Biochemist: The target is a bacterial LysR family transcriptional regulator: ARHMDTLKAIQVFVSIAQHGNLTKAAEHLNYSRAMVSRYLEHLEHTFSTRLFQRNTRKISLTPAGEKALLYCENILQQQQLLQELAAPEQHNGTIRFTCGLFLFELGVAECIRQFKRQHPHIQFDVYLTESTMD

The starting antibody Fv, numbered sequentially along each chain, is: VH: QVQLQQPGAELVKPGASVKLSCKASGYDDDIGELNWVKQRPGQGLEWIGNIRTAARKIHYNEKFKNKATLTVDTSSSTAYMQLSSLTSDDSAVYYCANIGPSEDYWGQGTLVTVSA VL: DIVMTQAAPSVPVTPGESVSISCRSSKSLVDVLGYNSLYWFLQRPGQSPQLLIYRASDRYSGVPDRFSGSGSGTAFTLRISRVEAEDVGVYYCLQSTLTTSTFGAGTKLELK

This is the structural model for those sequences.
């Protein structure tokens, strides 16, 4: 799957957790229930684990899902922060920050790629670390 | 069929605390994201915070972080907001609400009056 | 934190005319799917707020098509064509982009 598909899957997962059911998430995202299910499956493949319990009437996160939610929310926060850096068109500059390798590969790199398409004069210096999930 | 039921009024003394209830009924599944909103007489709406029951997360407007405490009792489908150290500035109507593309459900609001 | 600004505290209108109400955000409200997490509410006197528009431009069920929303990023407009007496009240924009939400200060629609 392409990186854009993973960012959409991240938004879908966070929306399911936010609203507590797939149908409500689908309505919020303007997707079909089938699309929501497909994106969720994509993200579960990416994490190599289930993110929600299978056998309950209500949606509930697995322990892996709870951790994944923290990562996914962080990625969405990074995307939002990049939108805040929309400088005047003539601004040249370098944005420097530190990012864990896992989060970078999961979604932050795509956030940067999207930002650079709209702001090609901005450069990034990203320092990658091998942080553990805490 | 979905309803958010709130008591109509609460009269409280300055310095005290009050715990406002919001009872949800008519939901087929999880309550989802429940929002709390303040409105002083003749004033605009202020978002206080939310509680996301499936994610088990609570978020606050920084202005209310030390004033309001949000909880939920899932067995009774009742959400609560406790307001502490009440002053006359806390006299307002307080709403609970679900907001979304198919969910525009608001309680009727609880008028809290802090008599000075 | 995201600040929502409704610069006009009130807007007078003649019944039958059209009016626009503006809302600006201090940060972009565009999510990764390209949608703006921006809502418009009407609060009539003595009533709870009611949703008019979600995702900046989508009308909530039952809302007349004379209400329309537009805008993207940081600047948003609610347009009411052919204003009626029952449209009187206070209009609020609300951002709900990630974890927290913020209302604008409101714009009161008044009949001339």
């Amino acid at each position: 799957a392409r990186h854009m598909d993973t960012l959409k899957a991240i938004q879908v997962f966070v929306s399911i957790a936010q609203h507590g059911n797939l149908t409500k998430a689908a309505e919020h995202l303007n997707y079909s229930r089938a699309m929501v299910s497909r994106y969720l499956e994509h993200l579960e493949h990416t994490f190599s684990t289930r993110l929600f319990q299978r056998n309950t009437r209500k949606i509930s996160l697995t322990p892996a899902g709870e951790k994944a939610l923290l990562y996914c929310e962080n990625i969405l926060q990074q995307q939002q922060l990049l939108q805040e850096l929309a400088a005047p068109e003539q601004h040249n500059g370098t944005i420097r920050f530190t990012c864990g390798l896992f989060l970078f590969e999961l979604g932050v790199a795509e956030c940067i790629r999207q930002f650079k398409r709209q702001h090609p004069h901005i450069q990034f210096d990203v320092y990658l670390t091998e942080s553990t999930m805490d | 069929q979905v309803q958010l039921q709130q008591p109509g009024a609460e009269l409280v003394k300055p310095g005290a605390s009050v715990k406002l209830s919001c009872k949800a009924s008519g939901y087929d599944d999880d309550i989802g994201e429940l929002n709390w909103v303040k409105q002083r007489p003749g004033q605009g709406l202020e978002w206080i915070g939310n509680i996301r029951t499936a994610a088990r997360k609570i978020h606050y407007n920084e202005k209310f972080k030390n004033k309001a405490t949000l909880t939920v009792d899932t067995s009774s489908s009742t959400a609560y907001m406790q307001l502490s150290s009440l002053t006359s500035d806390d006299s307002a109507v307080y709403y609970c609400a679900n907001i979304g593309p198919s969910e525009d459900y608001w309680g009727q609001g609880t008028l809290v009056t802090v008599s000075a | 934190d995201i600040v929502m600004t409704q610069a006009a505290p009130s807007v007078p209108v003649t019944p039958g005319e059209s009016v626009s109400i503006s809302c600006r955000s201090s940060k972009s409200l565009v999510d990764v799917l390209g949608y703006n997490s921006l809502y418009w509410f009407l609060q009539r006197p003595g009533q709870s707020p009611q949703l008019l528009i979600y995702r900046a431009s989508d009308r909530y069920s039952g809302v007349p098509d004379r209400f329309s929303g537009s805008g993207s990023g940081t600047a948003f407009t609610l347009r009411i064509s052919r204003v009626e007496a029952e449209d009187v009240g206070v209009y609020y924009c609300l951002q709900s982009t990630l974890t927290t939400s913020t209302f604008g200060a409101g714009t009161k629609l008044e009949l001339k």

Structural biologist: All structures and binding effects here are computed, not measured.

Biochemist: What happens with heavy-chain Gly32Pro and light-chain Val30Leu/Tyr35Phe?

Structural biologist: Predicted binding is much weaker, so the parent sequence stays. Light-chain Tyr35 hydrogen-bonds to target Asn30 in the parent, while the other two positions contribute little contact. The new design has no reliable pose. Proline might distort CDR-H1, but no single cause can be established.

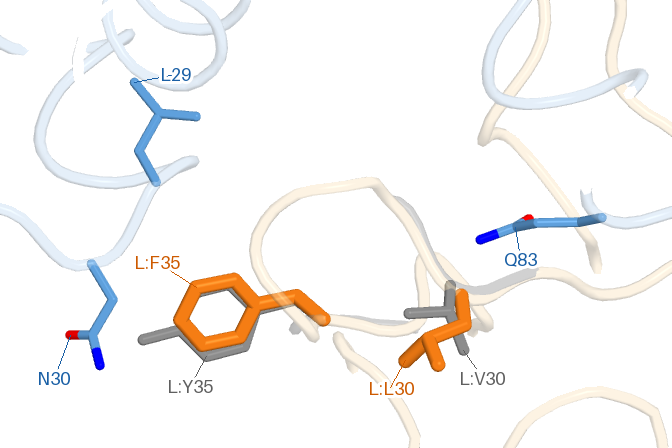
Light-chain Tyr35Phe/Val30Leu overlaid on the parent pose near target Leu29, Asn30 and Gln83, with old side chains gray, new ones orange and target residues blue. Only one of the repeated predictions is pictured each time, with dashes for its possible hydrogen bonds; the text counts only contacts that most of the models share.

Biochemist: And light-chain Thr97Phe alone?

Structural biologist: That brings a large predicted gain and becomes the parent sequence. In CDR-L3, threonine only grazes target Gln80, whereas phenylalanine packs against it, probably because a broad ring covers that helical surface better. Light-chain Ser28 also gains hydrogen bonds to target Gln80 and Gln83, although salt bridges to target Glu73 and Glu84 disappear.

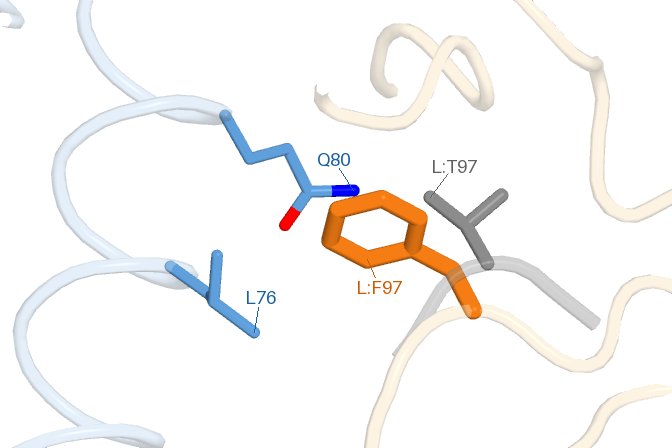
Light-chain Thr97Phe beside target Leu76 and Gln80.

Biochemist: How does heavy-chain Glu33Met/Lys57Arg with light-chain Val32Ser fare?

Structural biologist: It ranks far lower and is dropped. Methionine loses glutamate's hydrogen bond to target Gln18. Serine trades valine's packing on target Leu7, Lys8 and Gln79 for contact with Gln11 and a hydrogen bond to Gln79. Arginine adds a salt bridge to target Glu73, so the first two changes look likelier culprits.

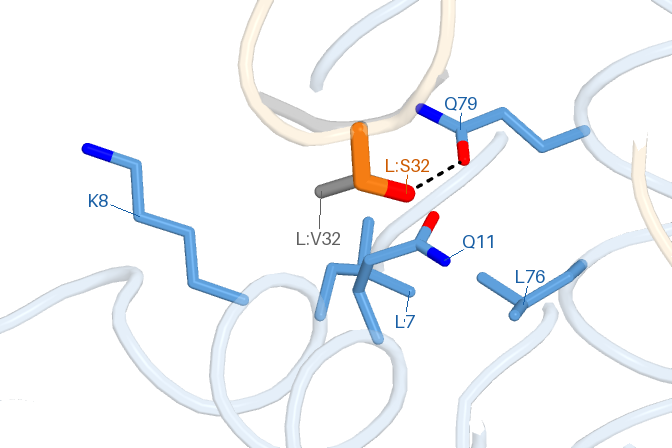
Light-chain Val32Ser among target Leu7, Lys8, Gln11, Leu76 and Gln79.

Biochemist: What about heavy-chain Ala54Ile with light-chain Asp58Glu/Phe97Thr?

Structural biologist: This is expected to reduce affinity sharply, and is not kept. No dependable pose emerges. Reverting light-chain Phe97 removes the ring that covers target Gln80, and isoleucine may crowd the spot near target Ala17 and Gly20 that alanine only brushes. Light-chain Asp58 has no stable contact to lose.

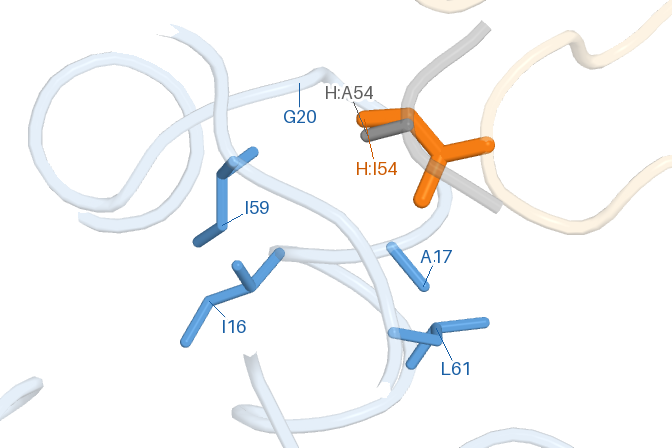
Heavy-chain Ala54Ile near target Ala17, Gly20, Ile59 and Leu61.

Biochemist: And heavy-chain Asp30Gln with light-chain Tyr35His/Leu98Tyr?

Structural biologist: Predicted binding is about the same, so the parent stands. Glutamine gains hydrogen bonds to the backbone of target Gly20 and Ile59. Histidine leaves target Asn30 for Leu29. The new tyrosine keeps leucine's contact with target Leu76 and hydrogen-bonds to Gln11, but gives up Glu73 and Gln77. These exchanges may cancel.

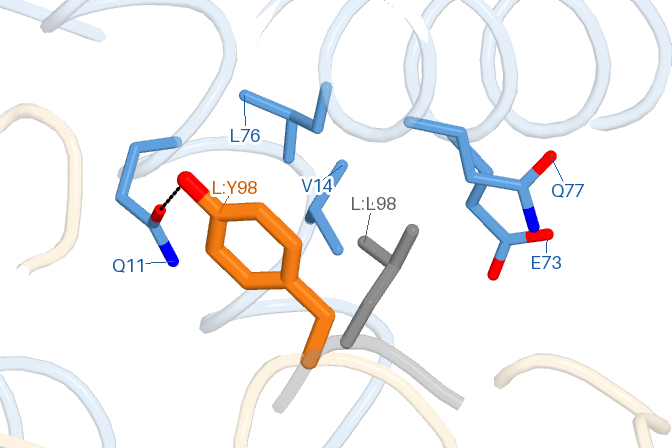
Light-chain Leu98Tyr among target Gln11, Glu73, Leu76 and Gln77.

Biochemist: What comes of heavy-chain Ile31Lys/Pro101His with light-chain Tyr39Leu?

Structural biologist: A large predicted loss, and the design is discarded. In the parent, heavy-chain Pro101 rests against target Glu27 and His28, light-chain Tyr39 skims His28, and the heavy-chain Ile31 backbone bonds to target Lys24. The new pose is too uncertain to interpret, though losing proline's rigidity or putting lysine near lysine could hurt.

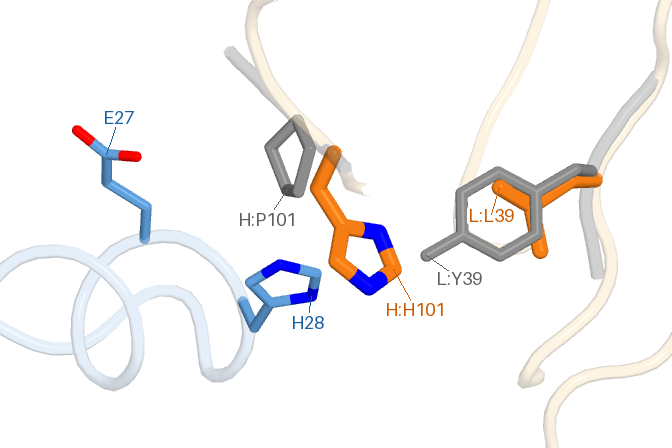
Heavy-chain Pro101His and light-chain Tyr39Leu overlaid on the parent pose beside target Glu27 and His28.

Biochemist: How about heavy-chain Lys57Arg/Glu103Asp with light-chain Tyr35Phe?

Structural biologist: They are predicted to strengthen binding, and all three enter the parent sequence. Arginine in CDR-H2 keeps lysine's packing on target Leu69 and adds a salt bridge to Glu73, plausibly through its longer reach. Aspartate preserves the bridge to target Lys24, and phenylalanine still lies against target Asn30 without tyrosine's hydrogen bond. The added bridge may help, but it isn't isolated.

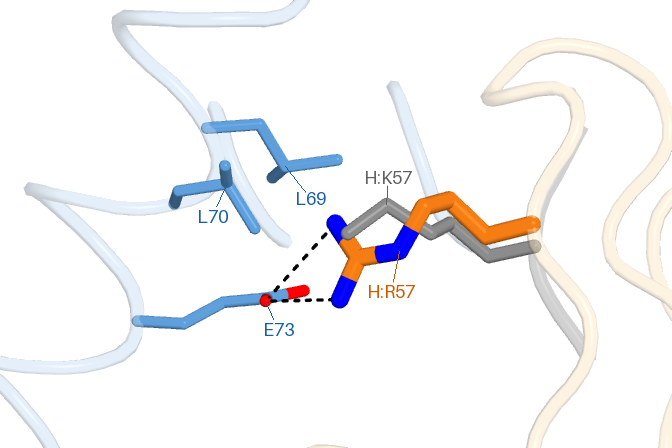
Heavy-chain Lys57Arg near target Leu69, Leu70 and Glu73.

Biochemist: What does heavy-chain Asp30Asn/Ala54Val/Ile99Val do?

Structural biologist: It ranks higher and becomes the parent sequence. Aspartate packs on target Lys58; asparagine, whose amide can donate hydrogen bonds, also engages the backbone of target Gly20 and Ile59. Heavy-chain Val54 packs on Gly20, replacing alanine's backbone bond to target Leu61, while heavy-chain Val99 only brushes target His28. Heavy-chain Ala55 gains a backbone bond to target Ala17. The credit can't be divided.

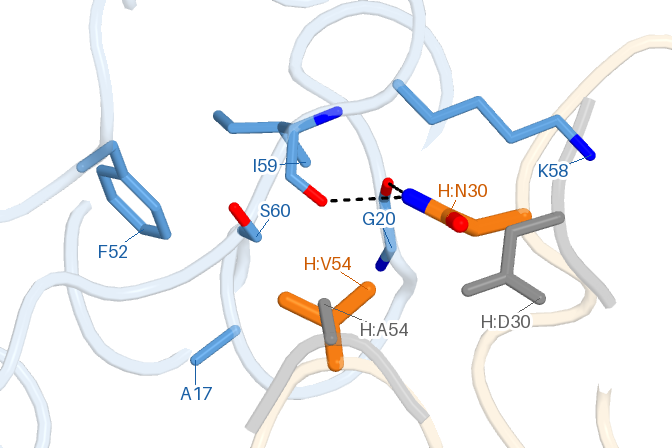
Heavy-chain Ala54Val/Asp30Asn near target Ala17, Gly20, Lys58 and Ile59.

Biochemist: And light-chain Ser28Asn/Leu33Val/Thr99Ser?

Structural biologist: The ranking hardly moves, so the parent stays. Asparagine loses serine's bonds to target Gln80 and Gln83. The shorter valine keeps target Leu29 and Tyr31 but not Lys8 and Gln11, and light-chain position 99 has little contact either way. New packing elsewhere may compensate.

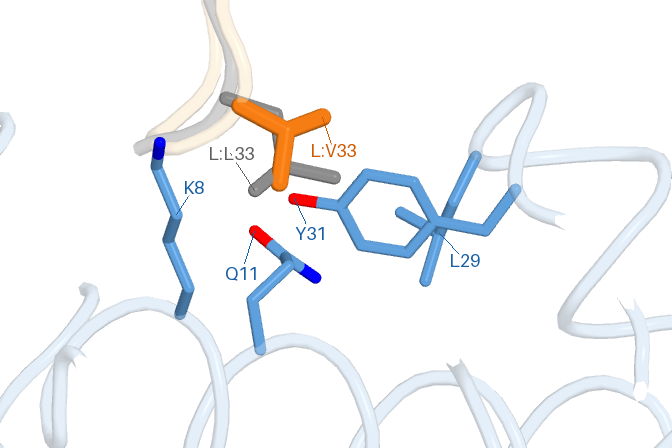
Light-chain Leu33Val among target Lys8, Gln11, Leu29 and Tyr31.

Biochemist: What about heavy-chain Arg52Lys with light-chain Val32Ile/Thr99Ser?

Structural biologist: Predicted affinity is essentially unchanged, and none is adopted. Lysine packs on target Gln18 as arginine does, and serine makes no steady contact. Isoleucine shifts from valine's partners, target Leu7 and Lys8, to Gln11, Leu76, Gln79, Gln80 and Gln83. Hydrogen bonds to Gln18 and Gln80 disappear, perhaps offsetting the wider packing.

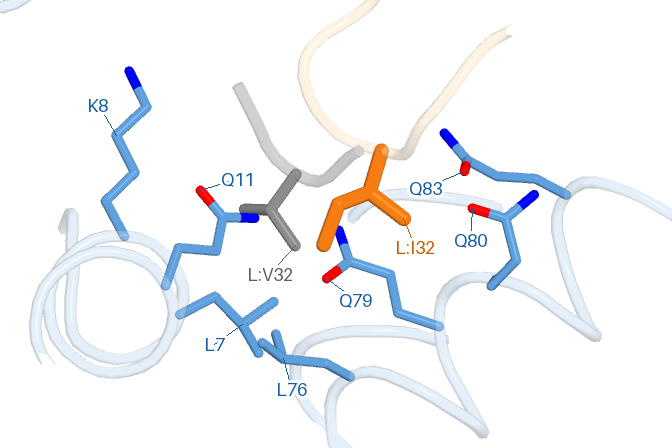
Light-chain Val32Ile among target Leu7, Lys8, Gln11, Leu76 and Gln79.

Biochemist: How does heavy-chain Asn30Asp/Arg52Tyr with light-chain Phe97Thr compare?

Structural biologist: It is predicted to weaken binding greatly, and is set aside. Aspartate loses the bonds to the target backbone, and threonine scarcely reaches target Gln80. Tyrosine still packs on target Gln18, though heavy-chain Glu33 loses its bond there. Removing light-chain Phe97 is a strong suspect, given its effect alone.

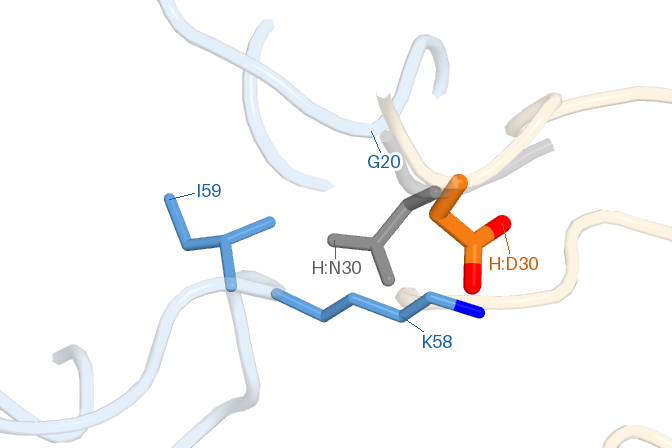
Heavy-chain Asn30Asp near target Gly20, Lys58 and Ile59.

Biochemist: And light-chain Phe97Trp by itself?

Structural biologist: It ranks level with the parent, so phenylalanine stays. Tryptophan keeps target Gln80 and extends to Leu76 and Gln77, while light-chain Ser28 loses its bond to target Gln83. Either aromatic ring apparently suffices.

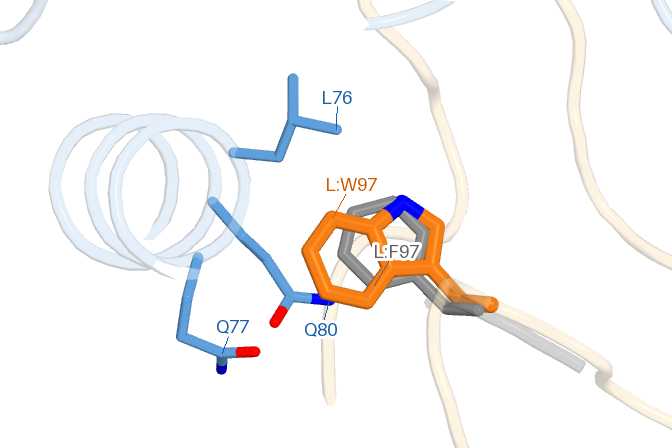
Light-chain Phe97Trp against target Leu76, Gln77 and Gln80.

Biochemist: What about heavy-chain Asn30Asp alone?

Structural biologist: There is no clear predicted change, and asparagine stays. Aspartate loses the bonds to target Gly20 and Ile59 and only grazes Lys58. Those bonds therefore seem dispensable, which suggests that the earlier gain with asparagine, and the loss with aspartate, owe more to the accompanying substitutions.

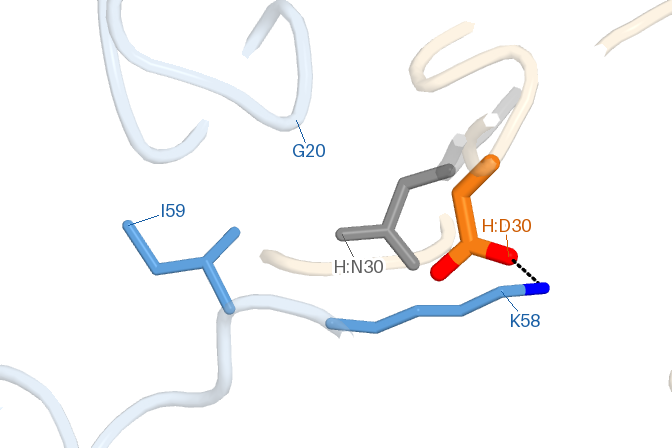
Heavy-chain Asn30Asp beside target Gly20, Lys58 and Ile59.

Biochemist: What happens with heavy-chain Asp29Tyr and light-chain Ser28Asp/Asp31Trp?

Structural biologist: Predicted binding is far weaker, so the parent remains. Heavy-chain position 29 switches from target Asn21 to Lys24, and neighbouring heavy-chain Asn30 loses target Gly20. Light-chain Asp28 loses serine's bonds to target Gln80 and Gln83, while tryptophan reaches Leu76 where aspartate only skims Gln11. Since light-chain Ser28Asn loses those bonds without an overall penalty, the bulky rings or relocated charge may matter more.

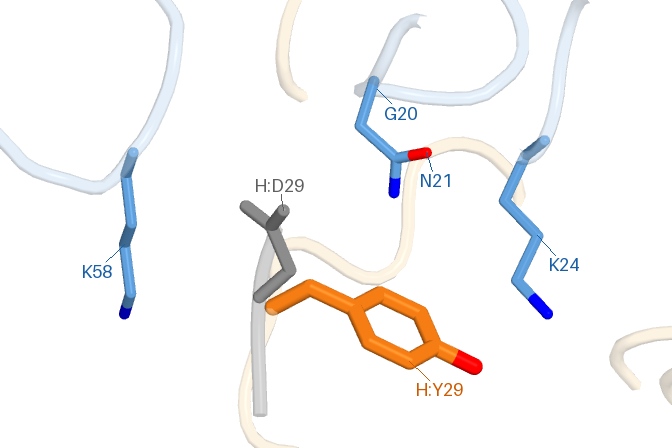
Heavy-chain Asp29Tyr near target Gly20, Asn21, Lys24 and Lys58.

Biochemist: And heavy-chain Asn30Ile/Arg57Lys with light-chain Asp31Thr?

Structural biologist: It ranks about equal and is not carried forward. Isoleucine keeps only the packing on target Lys58, lysine loses the bridge to target Glu73, and threonine, like aspartate, just brushes target Gln11. The contacts don't readily explain the tie, but that bridge appears nonessential.

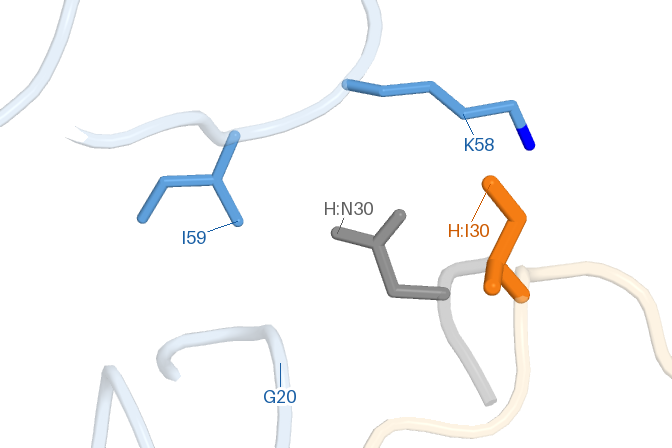
Heavy-chain Asn30Ile near target Gly20, Lys58 and Ile59.

Biochemist: Which design is best overall?

Structural biologist: The one carrying heavy-chain Asp30Asn/Ala54Val/Lys57Arg/Ile99Val/Glu103Asp and light-chain Tyr35Phe/Thr97Phe. It ranks far above the start, with a confidently predicted interface: VH: QVQLQQPGAELVKPGASVKLSCKASGYDDNIGELNWVKQRPGQGLEWIGNIRTVARRIHYNEKFKNKATLTVDTSSSTAYMQLSSLTSDDSAVYYCANVGPSDDYWGQGTLVTVSA VL: DIVMTQAAPSVPVTPGESVSISCRSSKSLVDVLGFNSLYWFLQRPGQSPQLLIYRASDRYSGVPDRFSGSGSGTAFTLRISRVEAEDVGVYYCLQSFLTTSTFGAGTKLELK

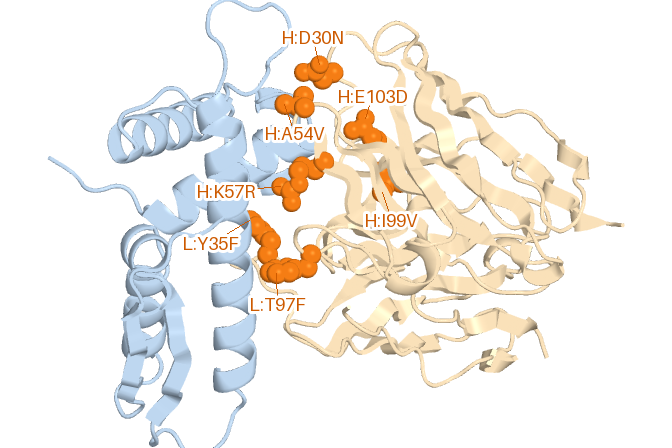
The final complex, with the target pale blue, the binder pale orange and side chains that differ from the start as orange spheres.

Biochemist: What does this target want from a binder?

Structural biologist: Most clearly, the predictions favor an aromatic ring at light-chain 97 against target Gln80. Less directly, they favor hydrophobic side chains at light-chain 32, 33 and 35, along the target's first helix and Leu29 to Tyr31, and at light-chain 98 against target Leu76.

On the heavy chain, the favored design pairs Glu33 with target Gln18, compact Val54 with target Gly20, and Pro101 with target Glu27 and His28. Its charges are complementary: an acid at 103 for target Lys24, and arginines at 56 and 57 for target Glu66 and Glu73, though lysine can serve at 57. Heavy-chain 30 is tolerant.

The predictions argue against threonine at light-chain 97. More tentatively, since these changes come in groups, they disfavor serine at light-chain 32, replacing heavy-chain Gly32, Glu33 or Pro101, and bulky rings at heavy-chain 29 and light-chain 31.